# Editing an antibody Fv against a clostridial aspartate dehydrogenase

Our target sequence, from an aspartate dehydrogenase of Clostridia: MAFFKKVPAVSYDPATQEPAVRRSICTGEMTVGFIDRRTGQFHDLRRVDGPKELEEFRKSVGGAEIKTIY

Our starting Fv: VH: EVQLQQSGPELVKPGASVKISCKTSGYTSTNYDMYWVKQSLGKSLEWIGGNDYGTGRVTYKQFFKGKATLTVDKSSSTAYMELRSLTSEDSAVYYCARVEPYDEDIREFWGQGTSVTVSS VL: DIVMTQSQKFMSTSVGDRVSVTCKSSQNVEDGVAWYQQKPGQSPKALIYSASTRFSGVPDHFTGSGSGTDFTLTISNVQSADLAEYFCQQAPWGQVTFGGGTKLEIK

This is the structural model for those sequences.
Amino acid sequence: MAFFKKVPAVSYDPATQEPAVRRSICTGEMTVGFIDRRTGQFHDLRRVDGPKELEEFRKSVGGAEIKTIY
Amino acid sequence: EVQLQQSGPELVKPGASVKISCKTSGYTSTNYDMYWVKQSLGKSLEWIGGNDYGTGRVTYKQFFKGKATLTVDKSSSTAYMELRSLTSEDSAVYYCARVEPYDEDIREFWGQGTSVTVSS
Amino acid sequence: DIVMTQSQKFMSTSVGDRVSVTCKSSQNVEDGVAWYQQKPGQSPKALIYSASTRFSGVPDHFTGSGSGTDFTLTISNVQSADLAEYFCQQAPWGQVTFGGGTKLEIK
């Protein structure tokens, strides 16, 4: 029996959390995470340094729309 | 209205240092996000470095590490860039830019530029 | 490092024309491109961010398009006040890089 490597899923509640990527105009850094829908506060998960890492986050949230914030 | 006022022109000798100031006036948020740009005569814009409110970091383009030091004095709403060990290749106009979140939009403001001339 | 290339250094056009300024990145930058206008003797002014979103107060005859590696700033119904140099800029992936600029002349 072979084990298939899978992309780690991030557990989140779509009713209270919105997937997002924060872009820094000043430094070019990009950070993925979640916006608390009630407070509007961004809670970072990790920095992403390329398109592959961003796509990994996109898959980990089930292909949900990712909002860009600054 | 938000305005960025930079310190005046600098004429300096090789090996010297300069410290350029960039003061913000008008209403702004408490997020103090700035970046600095070099423009040599007749040439493109070069990003020197910037700070980011969200990460708390100052990041530099590799070439400018050791050349430039970026600081912010929030109490006076003034950002500074110090350039050290100046050579003729450092002669340029230097701009500060401030990024300001506003509701679901962003604003970007630029200083008027500071001319630095390095001559023997 | 990510390189932003504006292959046309100079462009000439006439009032009322439509002109497109192009920019190519050496790597995929998603939609993380901004466009800047610099009129002679002035500091840069931000026009477009996220490839196609105009900054507040920017006239709607400036249009940004593209994603990935190929980006375009289109100026429709060109006006004499559009005499300027135009720069693209990328900001994703921990780097900020400007293109070499395109000087737009109005006949």

The site centred on a target loop, I25 to T27, between strands carrying R22 to S24 and G28 to M30. It also took in R47 to P51, L54 and the terminal Y70.

Binder residues carry HC or LC, for heavy or light chain, and are numbered sequentially along each chain; bare residues are the target's. All structures and binding outcomes were computed, and none was measured. Each mutant was compared with the best so far, the working design.

## LC N28S/G32P/S50E

Swapped into the starting design, LC N28S/G32P/S50E severely impaired predicted binding. LC N28 had rested against P51, LC G32 had grazed R23, and LC S50 had hydrogen-bonded to Y70. The mutant could not be placed reliably, so we couldn't single out a cause.

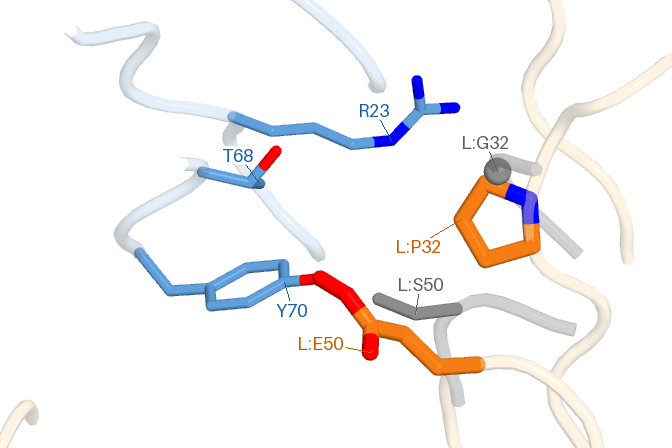
LC S50E and G32P near R23, T68 and Y70, with old side chains gray, new ones orange and target residues blue. Throughout, dashed lines are the polar contacts of just the one model drawn; the description keeps to bonds found in a majority of the models.

## HC P101I with LC P92A

The predicted effect of HC P101I with LC P92A was a large improvement. The proline had made no lasting contact, whereas HC I101 lay against Y70, a natural partner for a hydrophobic side chain. LC A92 largely gave up its predecessor's packing on M30. Either edit could have driven the gain, and we carried both forward.

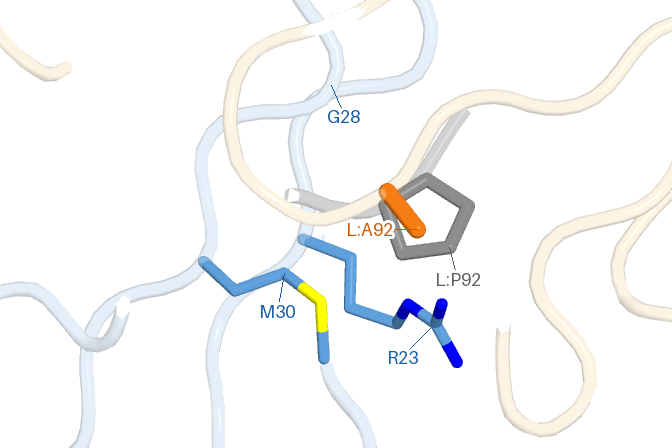
LC P92A beside R23, G28 and M30.

## HC G54H

Given HC G54H, the model expected improved binding. The glycine had only brushed R22; histidine both leaned on it and hydrogen-bonded to it, which probably explained the gain. This became the working design.

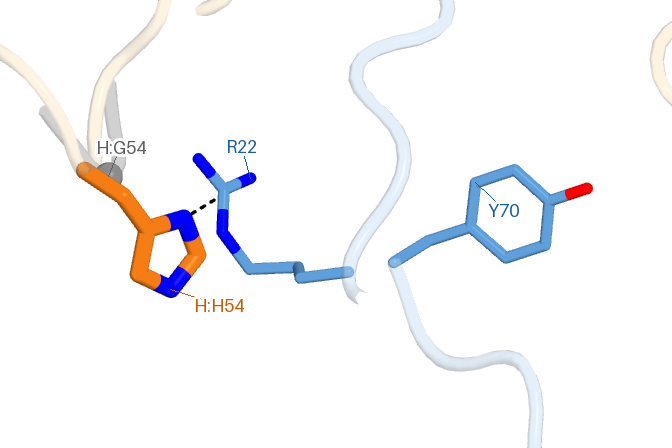
HC G54H with R22 and Y70.

## HC D33Y with LC N28S

Here's what HC D33Y with LC N28S did: it sharply lowered predicted affinity. One edit put a bulky ring where aspartate had just reached C26, and the other shortened a side chain touching P51. No trustworthy complex emerged to tell their effects apart.

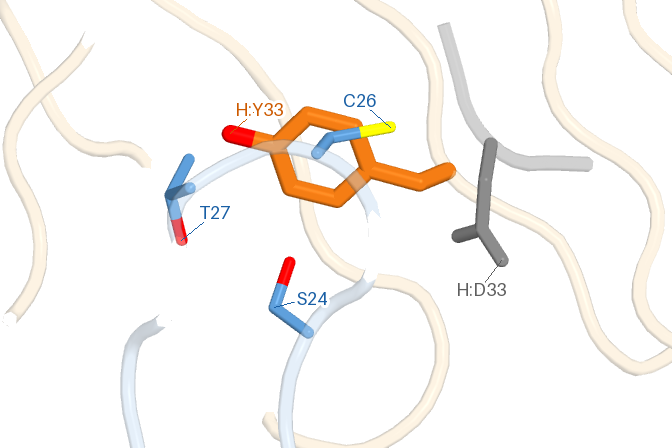
HC D33Y near S24, C26 and T27.

## LC W93N

Introduced alone, LC W93N greatly weakened modelled binding, leaving the binder's position uncertain. The tryptophan had spread across M30, V48, D49, G50, P51 and L54 while its backbone bonded to that of G28. A small polar amide presumably couldn't cover that broad, largely nonpolar surface.

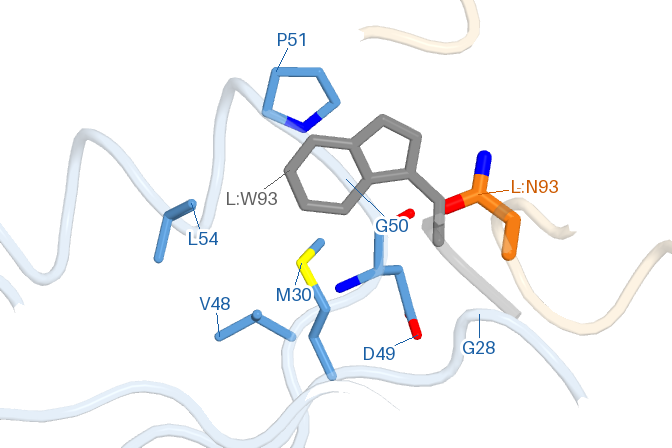
LC W93N among G28, M30, V48 to P51 and L54.

## HC D33Y with LC G94Q

The effect of HC D33Y with LC G94Q was a steep reduction in predicted binding. HC Y33 packed against C26, and LC Q94 kept the backbone bond to G28 while reaching E29, R47 and D49. But HC D52 lost its hold on R22 and S24, so the added bulk may have displaced existing contacts.

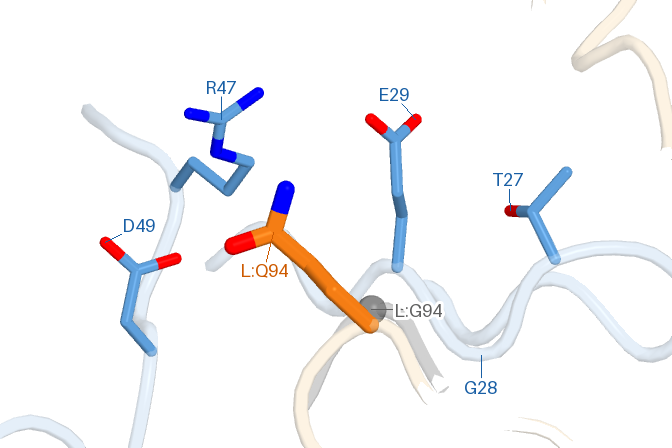
LC G94Q beside T27, G28, E29, R47 and D49.

## HC D33R/R57T

Given HC D33R/R57T, we expected much poorer binding, and the model settled on no clear arrangement. The edits placed a long cation near C26 and removed the arginine that had formed a salt bridge with E29. Either could have been costly.

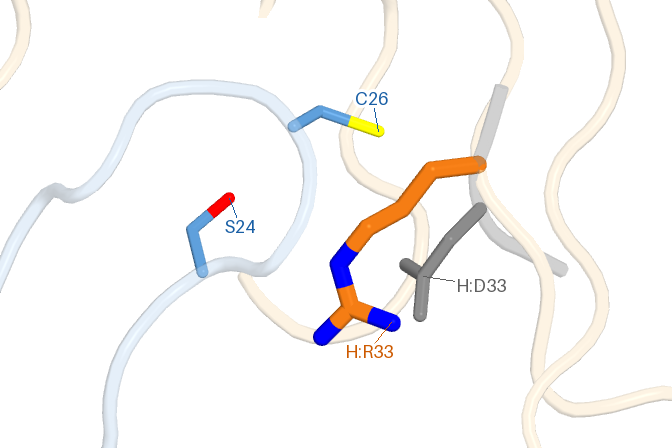
HC D33R near S24 and C26.

## HC D52E/I101V

HC D52E/I101V cut predicted affinity heavily, and left no dependable structure. Both edits looked conservative. Still, glutamate lengthened a side chain that had engaged R22 and S24, and valine shortened one that had reached Y70.

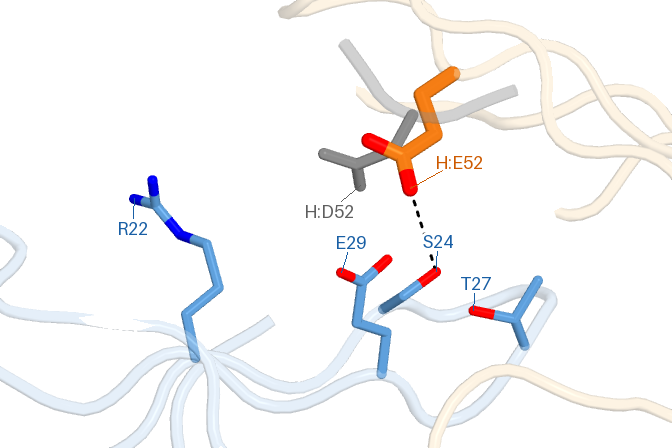
HC D52E near R22, S24, T27 and E29.

## HC Y35M/G50L with LC W93L

Swapped in together, HC Y35M/G50L and LC W93L badly impaired modelled binding, with no convincing fit. They removed the ring against C26, added bulk beside C26 and T27, and shrank the tryptophan. That last edit echoed LC W93N, though it wasn't isolated here.

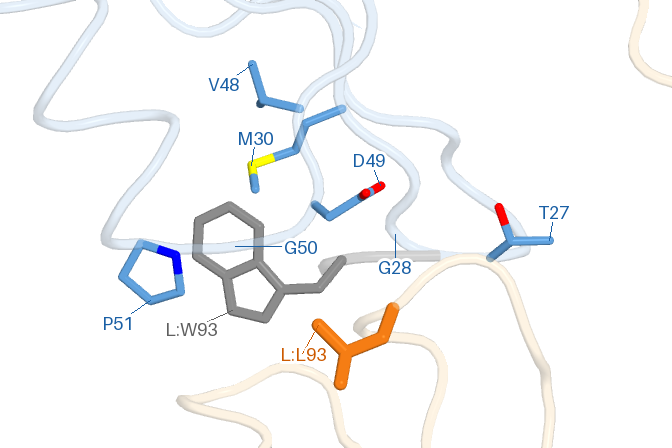
LC W93L near G28, M30 and V48 to P51.

## LC G32D/Y49S

The predicted effect of LC G32D/Y49S was a large reduction in binding. LC D32 did gain a salt bridge with R23. However, serine dropped the aromatic contact with Y70, LC V29 lost its backbone bond to R23, and packing on S24 and L54 slipped. The new charge pair apparently couldn't make up for that.

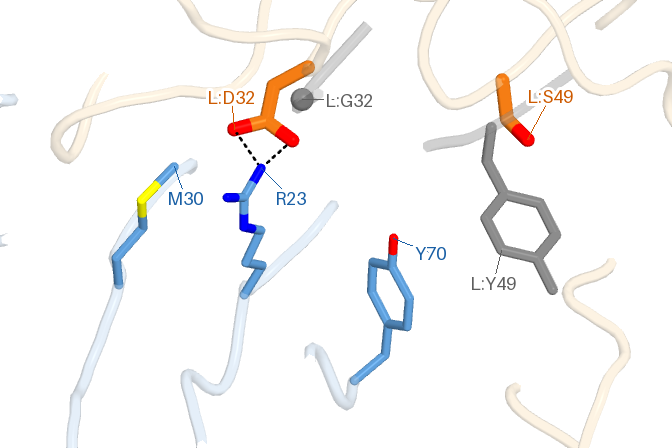
LC G32D and Y49S with R23, M30 and Y70.

## HC M34N/D52N with LC E30L

Given HC M34N/D52N with LC E30L, the model expected stronger binding. HC N52 exchanged the aspartate's bonds to R22 and S24 for a hydrogen bond to E29, an acidic neighbour better suited to a neutral amide. HC N34 and LC L30 made only glancing contact. Elsewhere, packing appeared on I25 and C26, while LC N28 left P51. All three edits joined the working design.

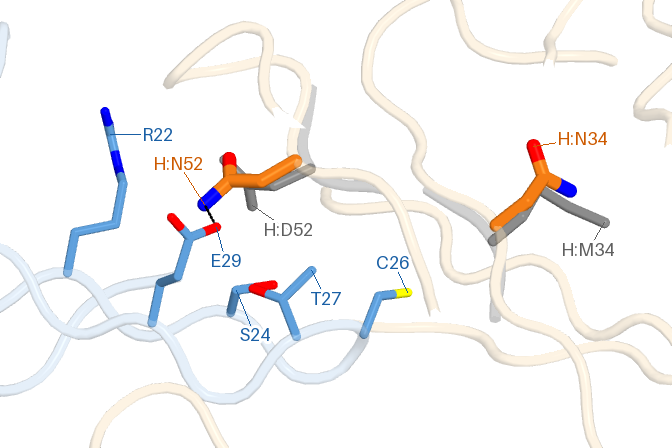
HC D52N and M34N near R22, S24, C26, T27 and E29.

## HC N52F with LC G94V

Here's what HC N52F with LC G94V did: it lowered computed affinity drastically. Phenylalanine covered R22 to S24 and E29 but couldn't hydrogen-bond, and LC V94 lost the backbone bond to G28. Despite new heavy-chain bonds to R22 and S24, light-chain backbone bonds to R23 vanished too, suggesting a shifted fit.

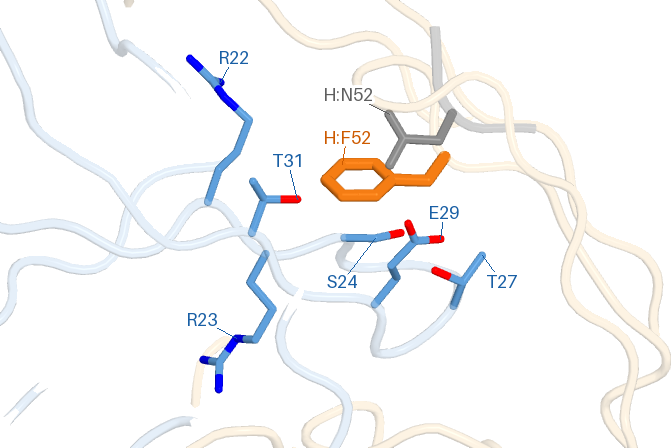
HC N52F against R22, R23, S24 and E29.

## HC Y35W

Swapped into the working design, HC Y35W impaired predicted binding. Both rings sat against C26, and the only loss was between LC W93 and V48. Perhaps the larger ring nudged the target, but the contacts explained little.

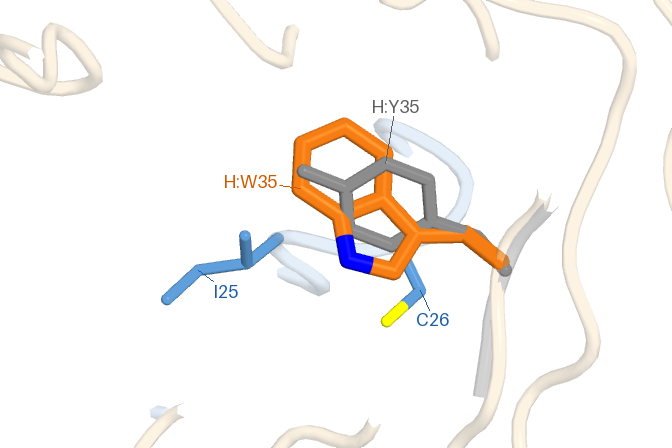
HC Y35W beside I25 and C26.

## HC I106L with LC F55Y

The predicted effect of HC I106L with LC F55Y was roughly neutral. Leucine met I25 and Y70 just as the similarly hydrophobic isoleucine had, and neither ring at LC 55 engaged the target steadily. We kept the working design.

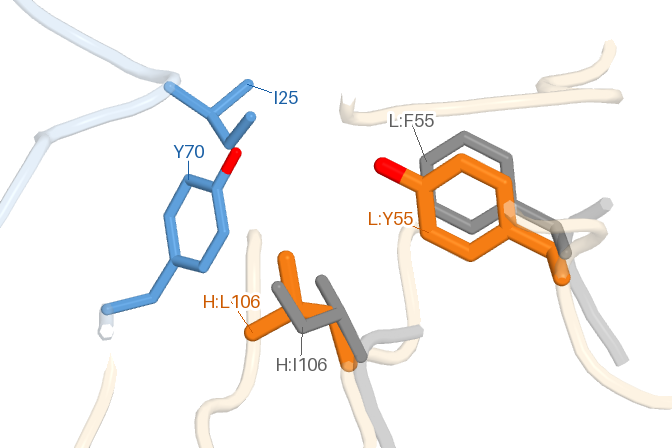
HC I106L and LC F55Y with I25 and Y70.

## HC D33S/V99A/E108M

Given HC D33S/V99A/E108M, expected binding was essentially unaltered. HC S33 still touched C26, HC A99 drew back from I25 and C26, and HC M108 made no lasting contact. HC I106 left I25, while LC L30 gained L54, perhaps in compensation. These edits weren't kept.

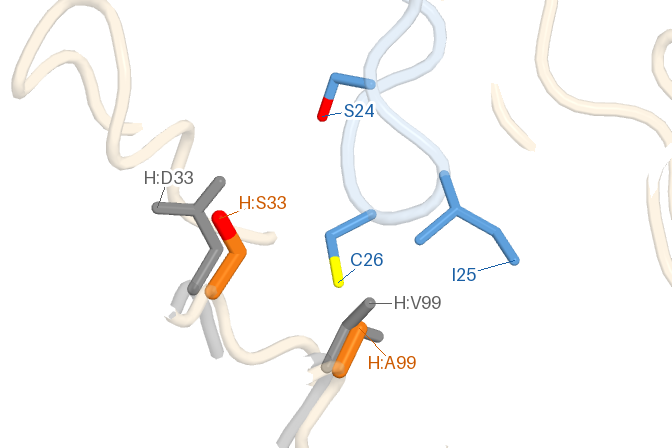
HC V99A and D33S near S24, I25 and C26.

## HC N52D

Here's what reverting with HC N52D did: it lowered predicted affinity. The salt bridge to R22 returned, but the hydrogen bond to E29 gave way to neighbouring negative charges, and LC Q95 lost a backbone bond to T27. This isolated the preference for asparagine, probably because the repulsion outweighed the bridge.

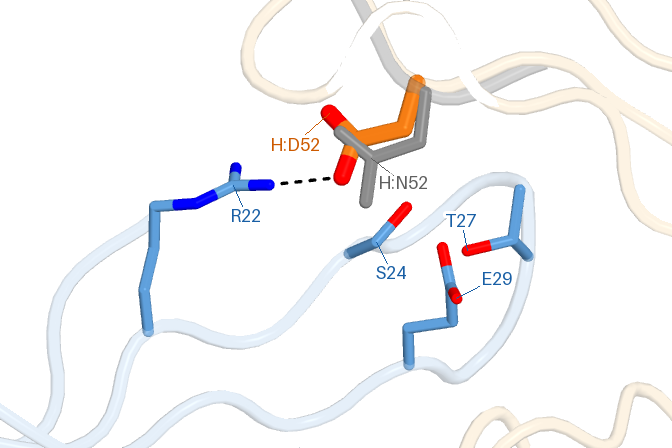
HC N52D among R22, S24, T27 and E29.

## HC Y35K with LC L30M/S50G

Swapped in, HC Y35K with LC L30M/S50G left modelled binding about the same, and wasn't kept. Lysine still lay against C26, plausibly through its hydrocarbon stem. LC M30 reached the target's M30 and L54, and LC 50 only skimmed Y70 either way. Elsewhere, gains at S24, T27 and E29 may have balanced lost packing on I25 and a lost backbone bond to T27.

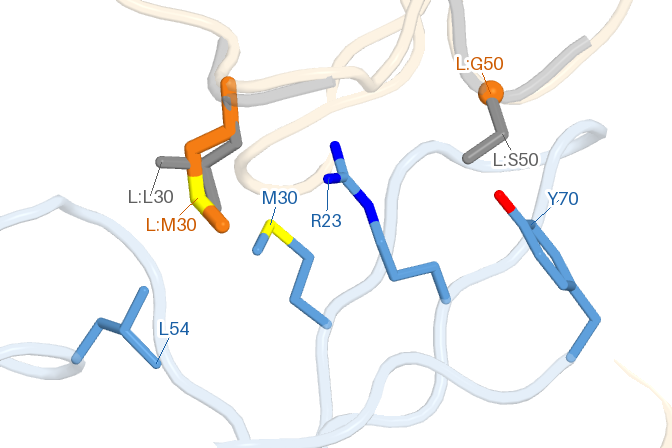
LC L30M and S50G with the target's R23, M30, L54 and Y70.

## HC I101L/I106E with LC W93I

The effect of HC I101L/I106E with LC W93I was a large drop in predicted binding, with no credible placement. The edits reshaped a contact with Y70, put a charge against hydrophobic I25 and Y70, and again removed the tryptophan. We couldn't apportion the loss.

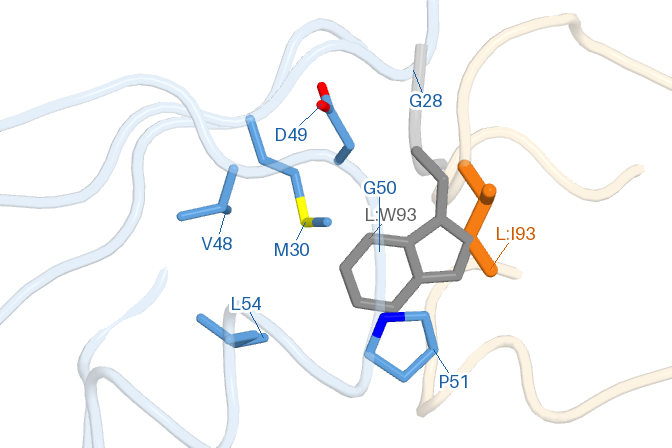
LC W93I near G28, M30, V48 to P51 and L54.

## What this target wants

The best design carried HC M34N/D52N/G54H/P101I and LC E30L/P92A. It had a confidently modelled interface and far better predicted binding than the start.

Its sequence: VH: EVQLQQSGPELVKPGASVKISCKTSGYTSTNYDNYWVKQSLGKSLEWIGGNNYHTGRVTYKQFFKGKATLTVDKSSSTAYMELRSLTSEDSAVYYCARVEIYDEDIREFWGQGTSVTVSS VL: DIVMTQSQKFMSTSVGDRVSVTCKSSQNVLDGVAWYQQKPGQSPKALIYSASTRFSGVPDHFTGSGSGTDFTLTISNVQSADLAEYFCQQAAWGQVTFGGGTKLEIK

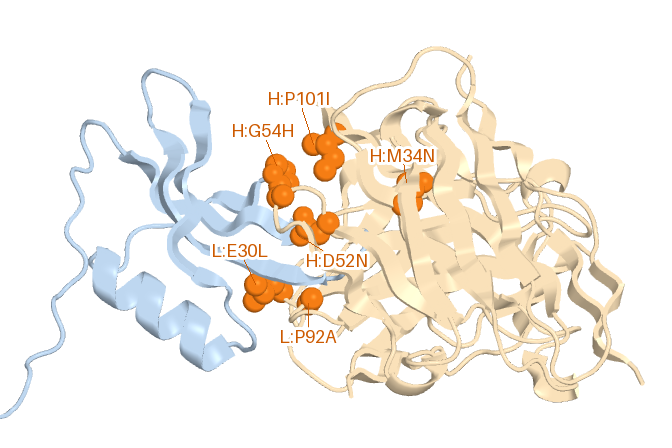
The final complex, with the target pale blue, the binder pale orange and changed side chains as orange spheres.

So what did the predictions favor? Most clearly, they favored tryptophan at LC 93, covering M30, V48 to P51 and L54. Alongside it, LC 93 to 95 bonded backbone to backbone with G28 and T27. Glycine seemed safest at LC 94, though its replacements were never tested alone.

On the polar side, they favored a neutral amide at HC 52 facing E29 and histidine at HC 54 against R22, with salt bridges retained from HC R57 to E29 and LC D31 to R23. Around I25 and Y70, the best design offered hydrophobic side chains: HC I101, LC Y49 and HC I106, where leucine seemed equally acceptable.

They argued against shrinking LC W93, an acid at HC 52, tryptophan at HC 35 and, less certainly, bulk at HC 33. And a new contact, even a salt bridge, was no guarantee of better predicted binding when others were lost along the way.